# Recognition of a TM2 domain-containing protein by a minibinder

The target is a TM2 domain-containing protein from Pseudomonadota.

Target sequence: MSTIVQRPPLNPYLVLAIAVAFPGAGHVVTGYPERGLRFAFFTLLFVVFTWHFSTPEQSFVGRSAGGLFVWALSIPDAYKLARVQYEQWKSKRLRG

Starting binder sequence: SPEKEELKIEMEELMEIQEIILEGFVDYIKNLLKNAPGGIGPPGKEIILKPVEEFVEFIAEDQEEDMPLLEEVLEED

The two are predicted to dock like this:
Amino acid sequence: MSTIVQRPPLNPYLVLAIAVAFPGAGHVVTGYPERGLRFAFFTLLFVVFTWHFSTPEQSFVGRSAGGLFVWALSIPDAYKLARVQYEQWKSKRLRG
Amino acid sequence: SPEKEELKIEMEELMEIQEIILEGFVDYIKNLLKNAPGGIGPPGKEIILKPVEEFVEFIAEDQEEDMPLLEEVLEED
Repeated sequence: MSTIVQRPPLNPYLVLAIAVAFPGAGHVVTGYPERGLRFAFFTLLFVVFTWHFSTPEQSFVGRSAGGLFVWALSIPDAYKLARVQYEQWKSKRLRG
Repeated sequence: SPEKEELKIEMEELMEIQEIILEGFVDYIKNLLKNAPGGIGPPGKEIILKPVEEFVEFIAEDQEEDMPLLEEVLEED
């Protein structure tokens, strides 16, 4: 009995928006919760690190930059998965 | 086929963007440790740089895992 999904995957642009909203969320909604958790963990870890080693006089962005880099990395990573899934679904739809 | 080549180019561009951001991340962390108030000795730098290395490896593993998925899409059934 096939578990092949005939339903379309999430719109890649929707996944992109979700990934921007929360680090790792885009991975969770595309079916990669472990990768999503790793991105969320590293984001939090490096926010704490850079906050600890920066001065209070720096801007919020300057103190949180370590986490912002990880968050910025998670966005294209999640989009890649969504794009690949969309193309896989499109190809399989033509085959029935 | 033009459509499969376009997808391949798009994925390569995304991986390149990730590499640029990762390089900037590593550079930022190294600069932060160099300029930390009061200085940070070698043991303190190791505590921070080891998780950075683990994160770099995580990104590399992700990209390696994504290649079979991309190859499957490019090989139409």

All structures and binding effects described here come from computation rather than experiment.

## Along the two binder helices

The first design, M15L/Y28W, is predicted to leave binding about the same, so the starting binder remains the parent sequence. In the binder's first helix, W28 covers target T50, A65 and F69 as tyrosine does, but loses the hydrogen bond to the backbone of target G62. Position 15 only grazes target K80 with either side chain.

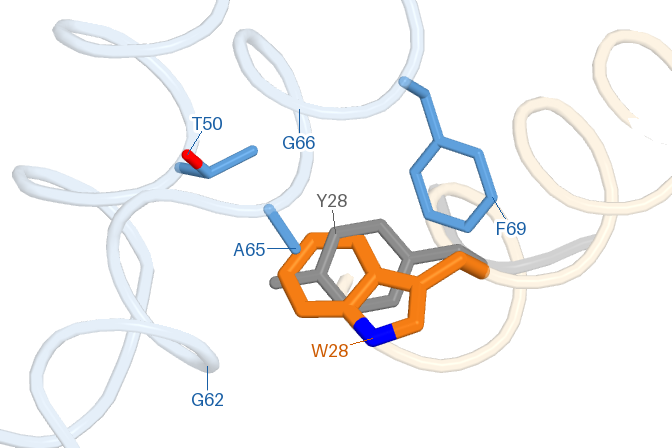
Y28W beside target T50, G62, A65 and F69, with the old side chain gray, the new one orange and target residues blue. In every panel, a dashed line is a polar contact in that particular model; a bond that most other predictions lack is treated as absent in the text.

I40M/E61A also has little predicted effect and is set aside. Methionine in the binder's connecting loop takes over isoleucine's hydrophobic contact with target F53, while alanine in the second helix gives up only a marginal approach to target R38.

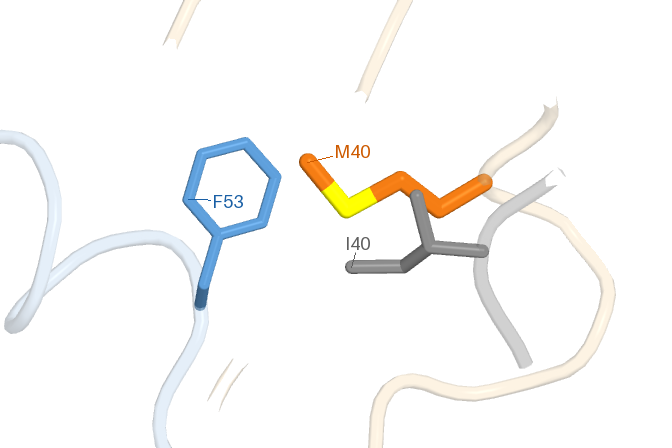
I40M next to target F53.

With E10V/L69V, predicted binding holds steady and the parent sequence stays. Valine cannot reproduce binder E10's hydrogen bond to target Y79 or its salt bridge with R83, which suggests that these polar links contribute little on balance. Binder position 69 stays at the fringe, near target V84 and Q88.

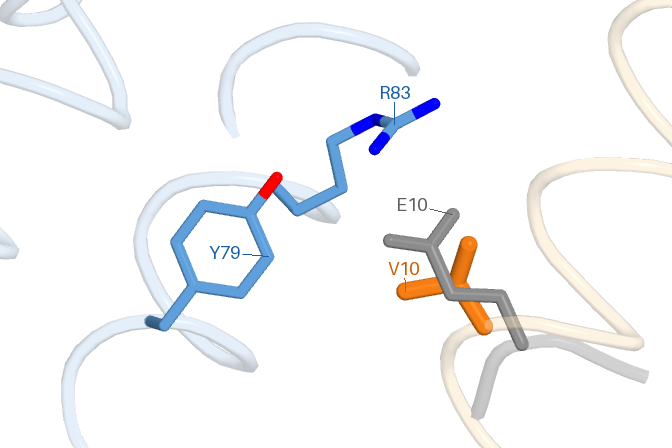
E10V with target Y79 and R83.

Q18E/D77N is predicted neither to strengthen nor to weaken binding, and is not adopted. Binder Q18 hydrogen-bonds to target D77 and K80. Glutamate forms a salt bridge with that lysine but brings negative charge close to the aspartate, effects that may cancel. The binder's own residue 77 loses only a faint contact with target R95.

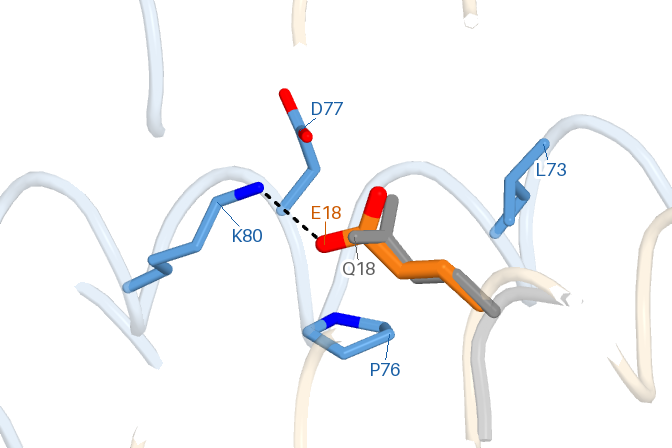
Q18E among target L73, P76, D77 and K80.

L14R/V52I is predicted to weaken binding and is discarded. Binder L14 lies against target Y79 and K80, whereas arginine retains only Y79. A positive charge may be unwelcome beside the target's lysine. In the second helix, I52 preserves the contact with target F46, though it could still share the blame.

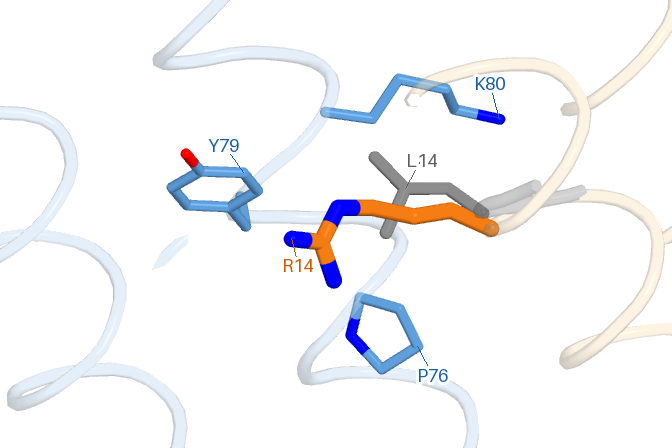
L14R facing target P76, Y79 and K80.

## The target's aromatic patch and the binder's tail

For F25S/L32Y/I40W/D77W, the prediction is weaker binding, and the parent sequence stands. Binder F25 spans target F46, G66, F69 and V70, but the small, polar serine reaches only F69. Binder Y32 leaves target T50 and F53 for S54 and a hydrogen bond to Q58. W40 stays on target F53, and W77 finds no lasting partner. Reduced hydrophobic coverage is a plausible cause, though no mutation is isolated.

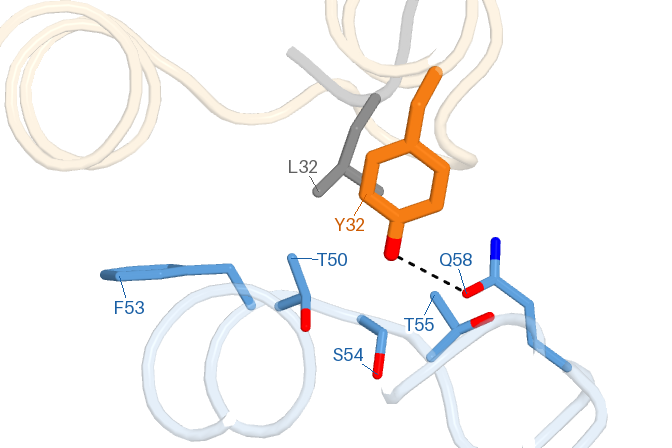
L32Y near target T50, F53, S54 and Q58.

L32F/D62N is predicted to strengthen binding and becomes the parent sequence. Unlike tyrosine, phenylalanine at binder position 32 stays on target T50 and F53, where a ring without a hydroxyl may fit well. In the second helix, N62 still rests against target R35, giving up the salt bridge but also removing a negative charge near target D77. Either mutation could account for the gain.

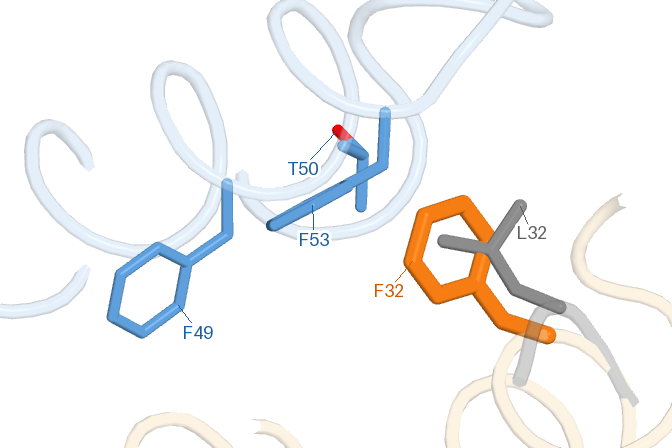
L32F alongside target F49, T50 and F53.

On this background, I21L/F25Q leaves predicted binding essentially unchanged and is not retained. Binder L21 keeps isoleucine's contacts with target A72 and L73. Q25, like serine earlier, reaches only target F69. Its tolerance is not readily explained by the contacts, and it cautions against blaming the earlier loss on F25S alone.

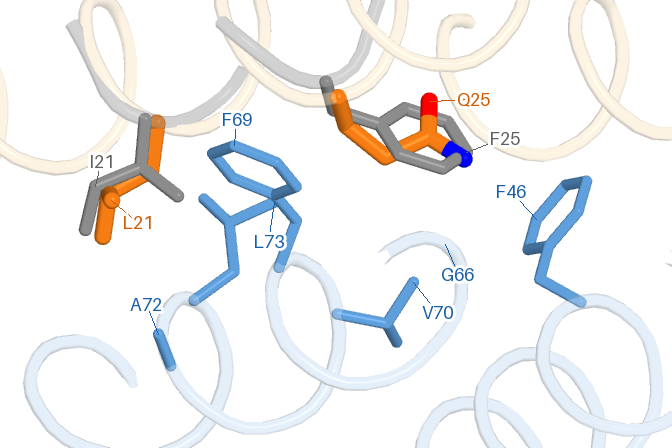
F25Q and I21L with target F46, F69, V70, A72 and L73.

E72Y/E76D makes no appreciable difference to predicted binding, so neither mutation is kept. Both lie near the binder's C terminus, where there seems little to lose. Residue 72 skims target Q88 before and after, and shortening residue 76 removes only glancing contacts with target S91 and R95.

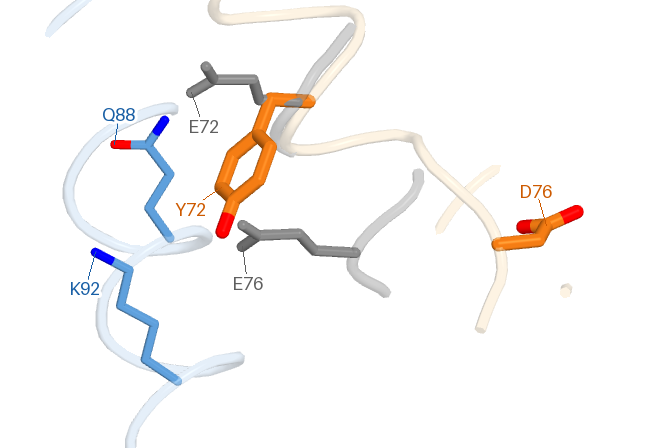
E76D and E72Y near target Q88 and K92, with the old binder laid onto the new pose.

## The connecting loop and the first helix

G38K/G39P/I40M/P51Q is predicted to strengthen binding, and all four mutations enter the parent sequence. Loop positions 38 to 40 previously have no stable hold on the target. Now K38 hydrogen-bonds to the backbone of target H52 and S54 and leans on F53, despite the like charge of target R63 nearby. M40 covers target F49 and F53, and P39 brushes the latter.

In the second helix, Q51 keeps target L45 but loses proline's contacts with F46 and F49. A better-engaged loop may explain the gain, although the contributions cannot be separated and the earlier design containing I40M shows no benefit.

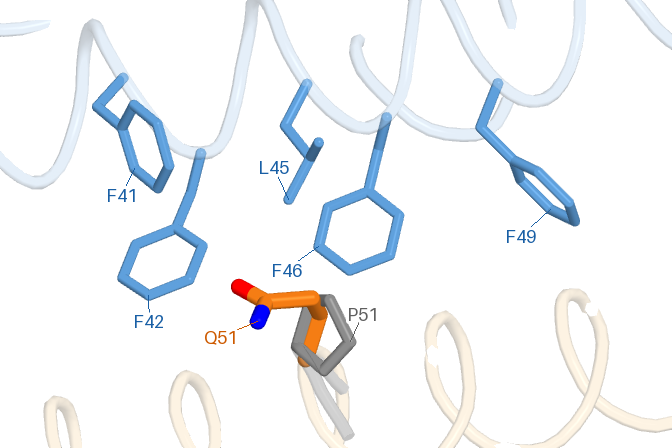
P51Q beside target F42, L45, F46 and F49.

E10P/L14I/Y28I/E72K weakens predicted binding and is dropped. Proline removes binder E10's links to target Y79 and R83 and may disturb the first helix. Binder I28 holds target F69 but not A65, while K72 loses a slight contact with target Q88. I14 adds target P76 to leucine's contacts, so the visible losses lie at the other positions.

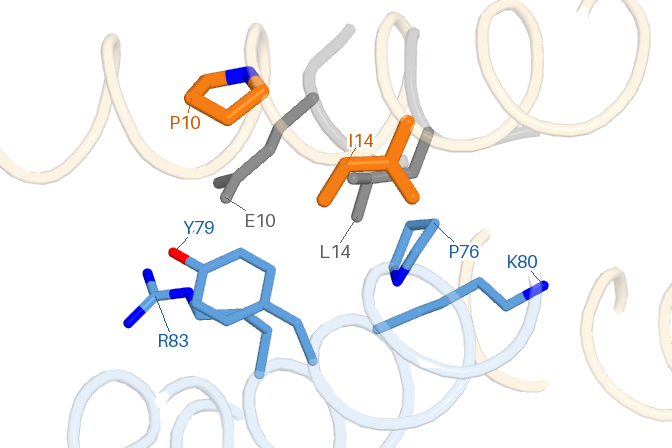
L14I and E10P with target P76, Y79, K80 and R83.

L14F/L33S is likewise predicted to weaken binding, leaving the parent sequence in place. The ring at binder position 14 keeps target Y79 but trades K80 for P76, and serine abolishes binder L33's packing against target F49. Either a poorer fit of the bulky ring or the lost hydrophobic contact could be responsible.

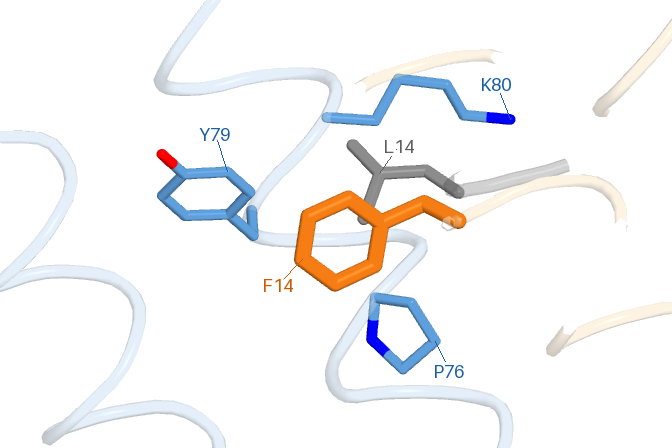
L14F against target P76, Y79 and K80.

Predicted binding is much the same with A36L/K38T, which is not carried forward. In the binder loop, L36 packs more fully against target F53 than alanine does. T38 also meets that ring, losing lysine's hydrogen bonds to the target backbone along with its positive charge near target R63. These gains and losses may offset one another.

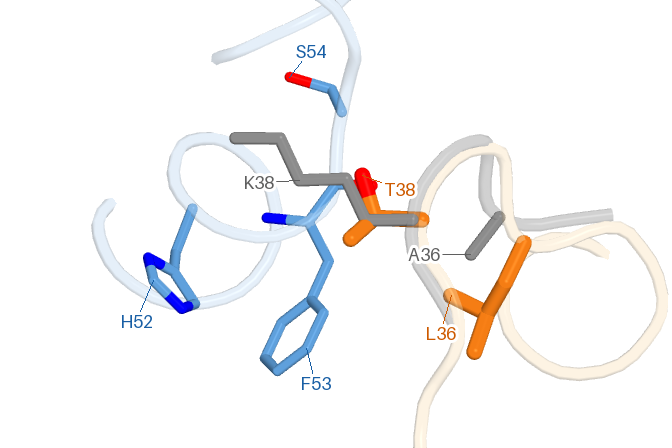
K38T and A36L near target H52, F53 and S54.

## The second helix and the hydrophobic center

I17L/L69R has no clear effect on predicted binding, and the parent sequence is retained. Binder L17 settles against target P76, and R69 turns a marginal contact with target Y32 into packing and a hydrogen bond. The cost of removing water from arginine may consume what the new contacts offer.

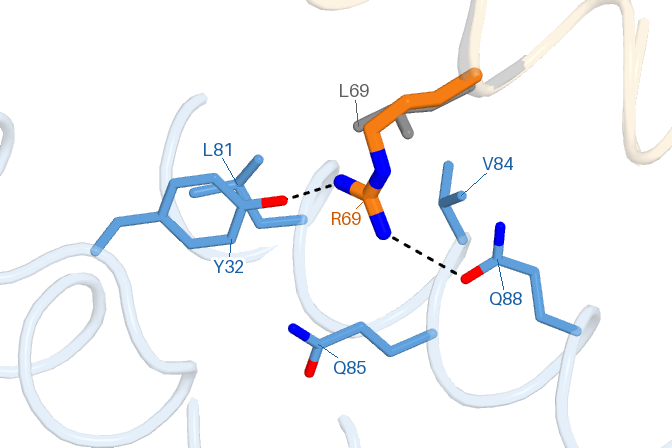
L69R among target Y32, V84 and Q88.

L7M/F55H is predicted to weaken binding and is rejected. Binder H55 touches the same target residues as phenylalanine, namely F39, F42, V70 and L73, but its polar ring probably suits these nonpolar neighbors less well. In the first helix, M7 keeps target E87 and shifts from R83 to V84, which may also contribute.

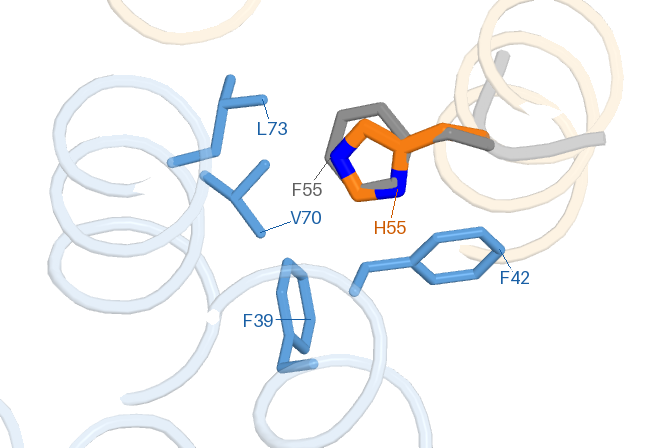
F55H with target F39, F42, V70 and L73.

V52T/M67E strengthens predicted binding and becomes the parent sequence. Both mutations lie in the binder's second helix, where T52 touches target F46 more lightly than valine does, and residue 67 has no persistent target contact in either form. Elsewhere, binder Y28 gains packing with target G66, while binder I29 and L33 lose target F49. The contacts do not explain the improvement.

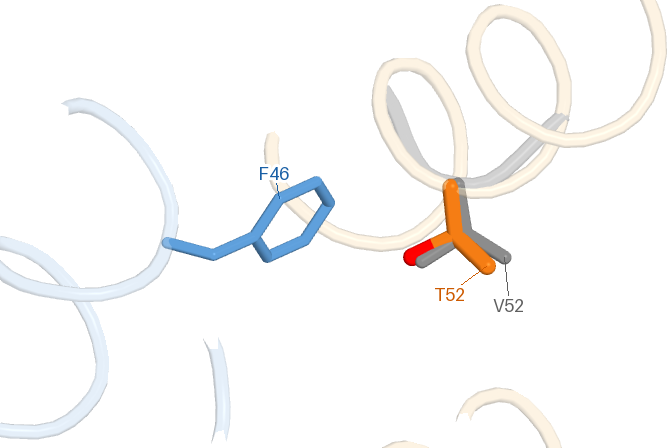
V52T next to target F46.

With F25I/E72F, binding is predicted to weaken, and neither mutation is adopted. Binder I25 retains target F46, F69 and V70, although its branched shape may fit them differently, and nearby binder I29 loses target F46. At binder position 72, a hydrogen bond that glutamate now makes to target Q88 gives way to packing alone. Either change could matter.

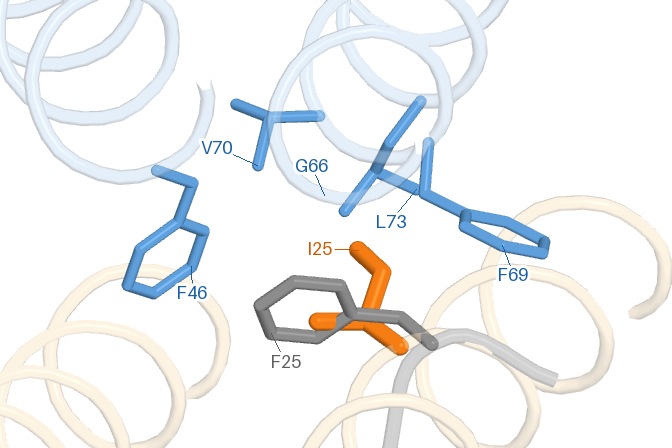
F25I among target F46, F69, V70 and L73.

## The assembled interface

The best design carries L32F/G38K/G39P/I40M/P51Q/V52T/D62N/M67E. It has a confidently modelled interface and is predicted to bind far more strongly than the starting binder.

Final binder sequence: SPEKEELKIEMEELMEIQEIILEGFVDYIKNFLKNAPKPMGPPGKEIILKQTEEFVEFIAENQEEDEPLLEEVLEED

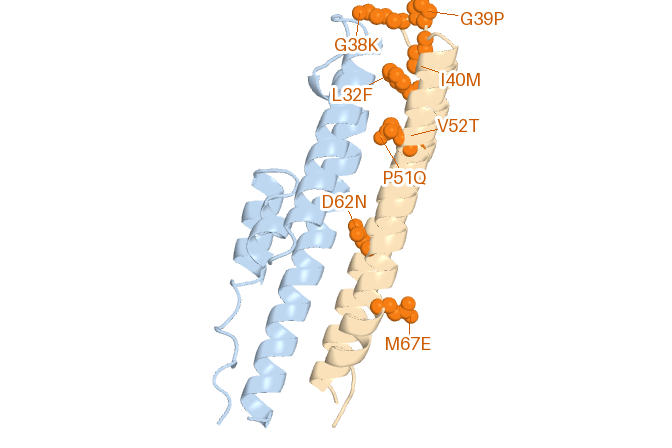
The whole final complex, with the target pale blue, the binder pale orange and side chains that differ from the start as orange spheres.

The predictions favor broad nonpolar coverage of this target's phenylalanine-rich surface. Binder F55 and F58 cover target F39 and F42, binder I21, F25 and Y28 gather around target F69, and binder F32 and M40 meet target F49 and F53. They also favor a loop that reaches the target, with either lysine or threonine at position 38.

Around the target's charged residues, the favored binder places leucine at 14 against Y79 and K80, a hydrogen-bonding side chain at 18, and neutral asparagine at 62 near target D77. Polar Q51, T52 and E67 accompany predicted gains without a clear structural reason, while extra contacts at binder positions 17 and 69 bring no evident benefit.

The predictions disfavor designs that replace binder L14, put histidine at 55, or combine several losses of packing along the first helix. Serine and isoleucine at 25 also occur in disfavored designs, although glutamine is tolerated there. Because every design changes several residues, these preferences apply most securely to the combinations tried.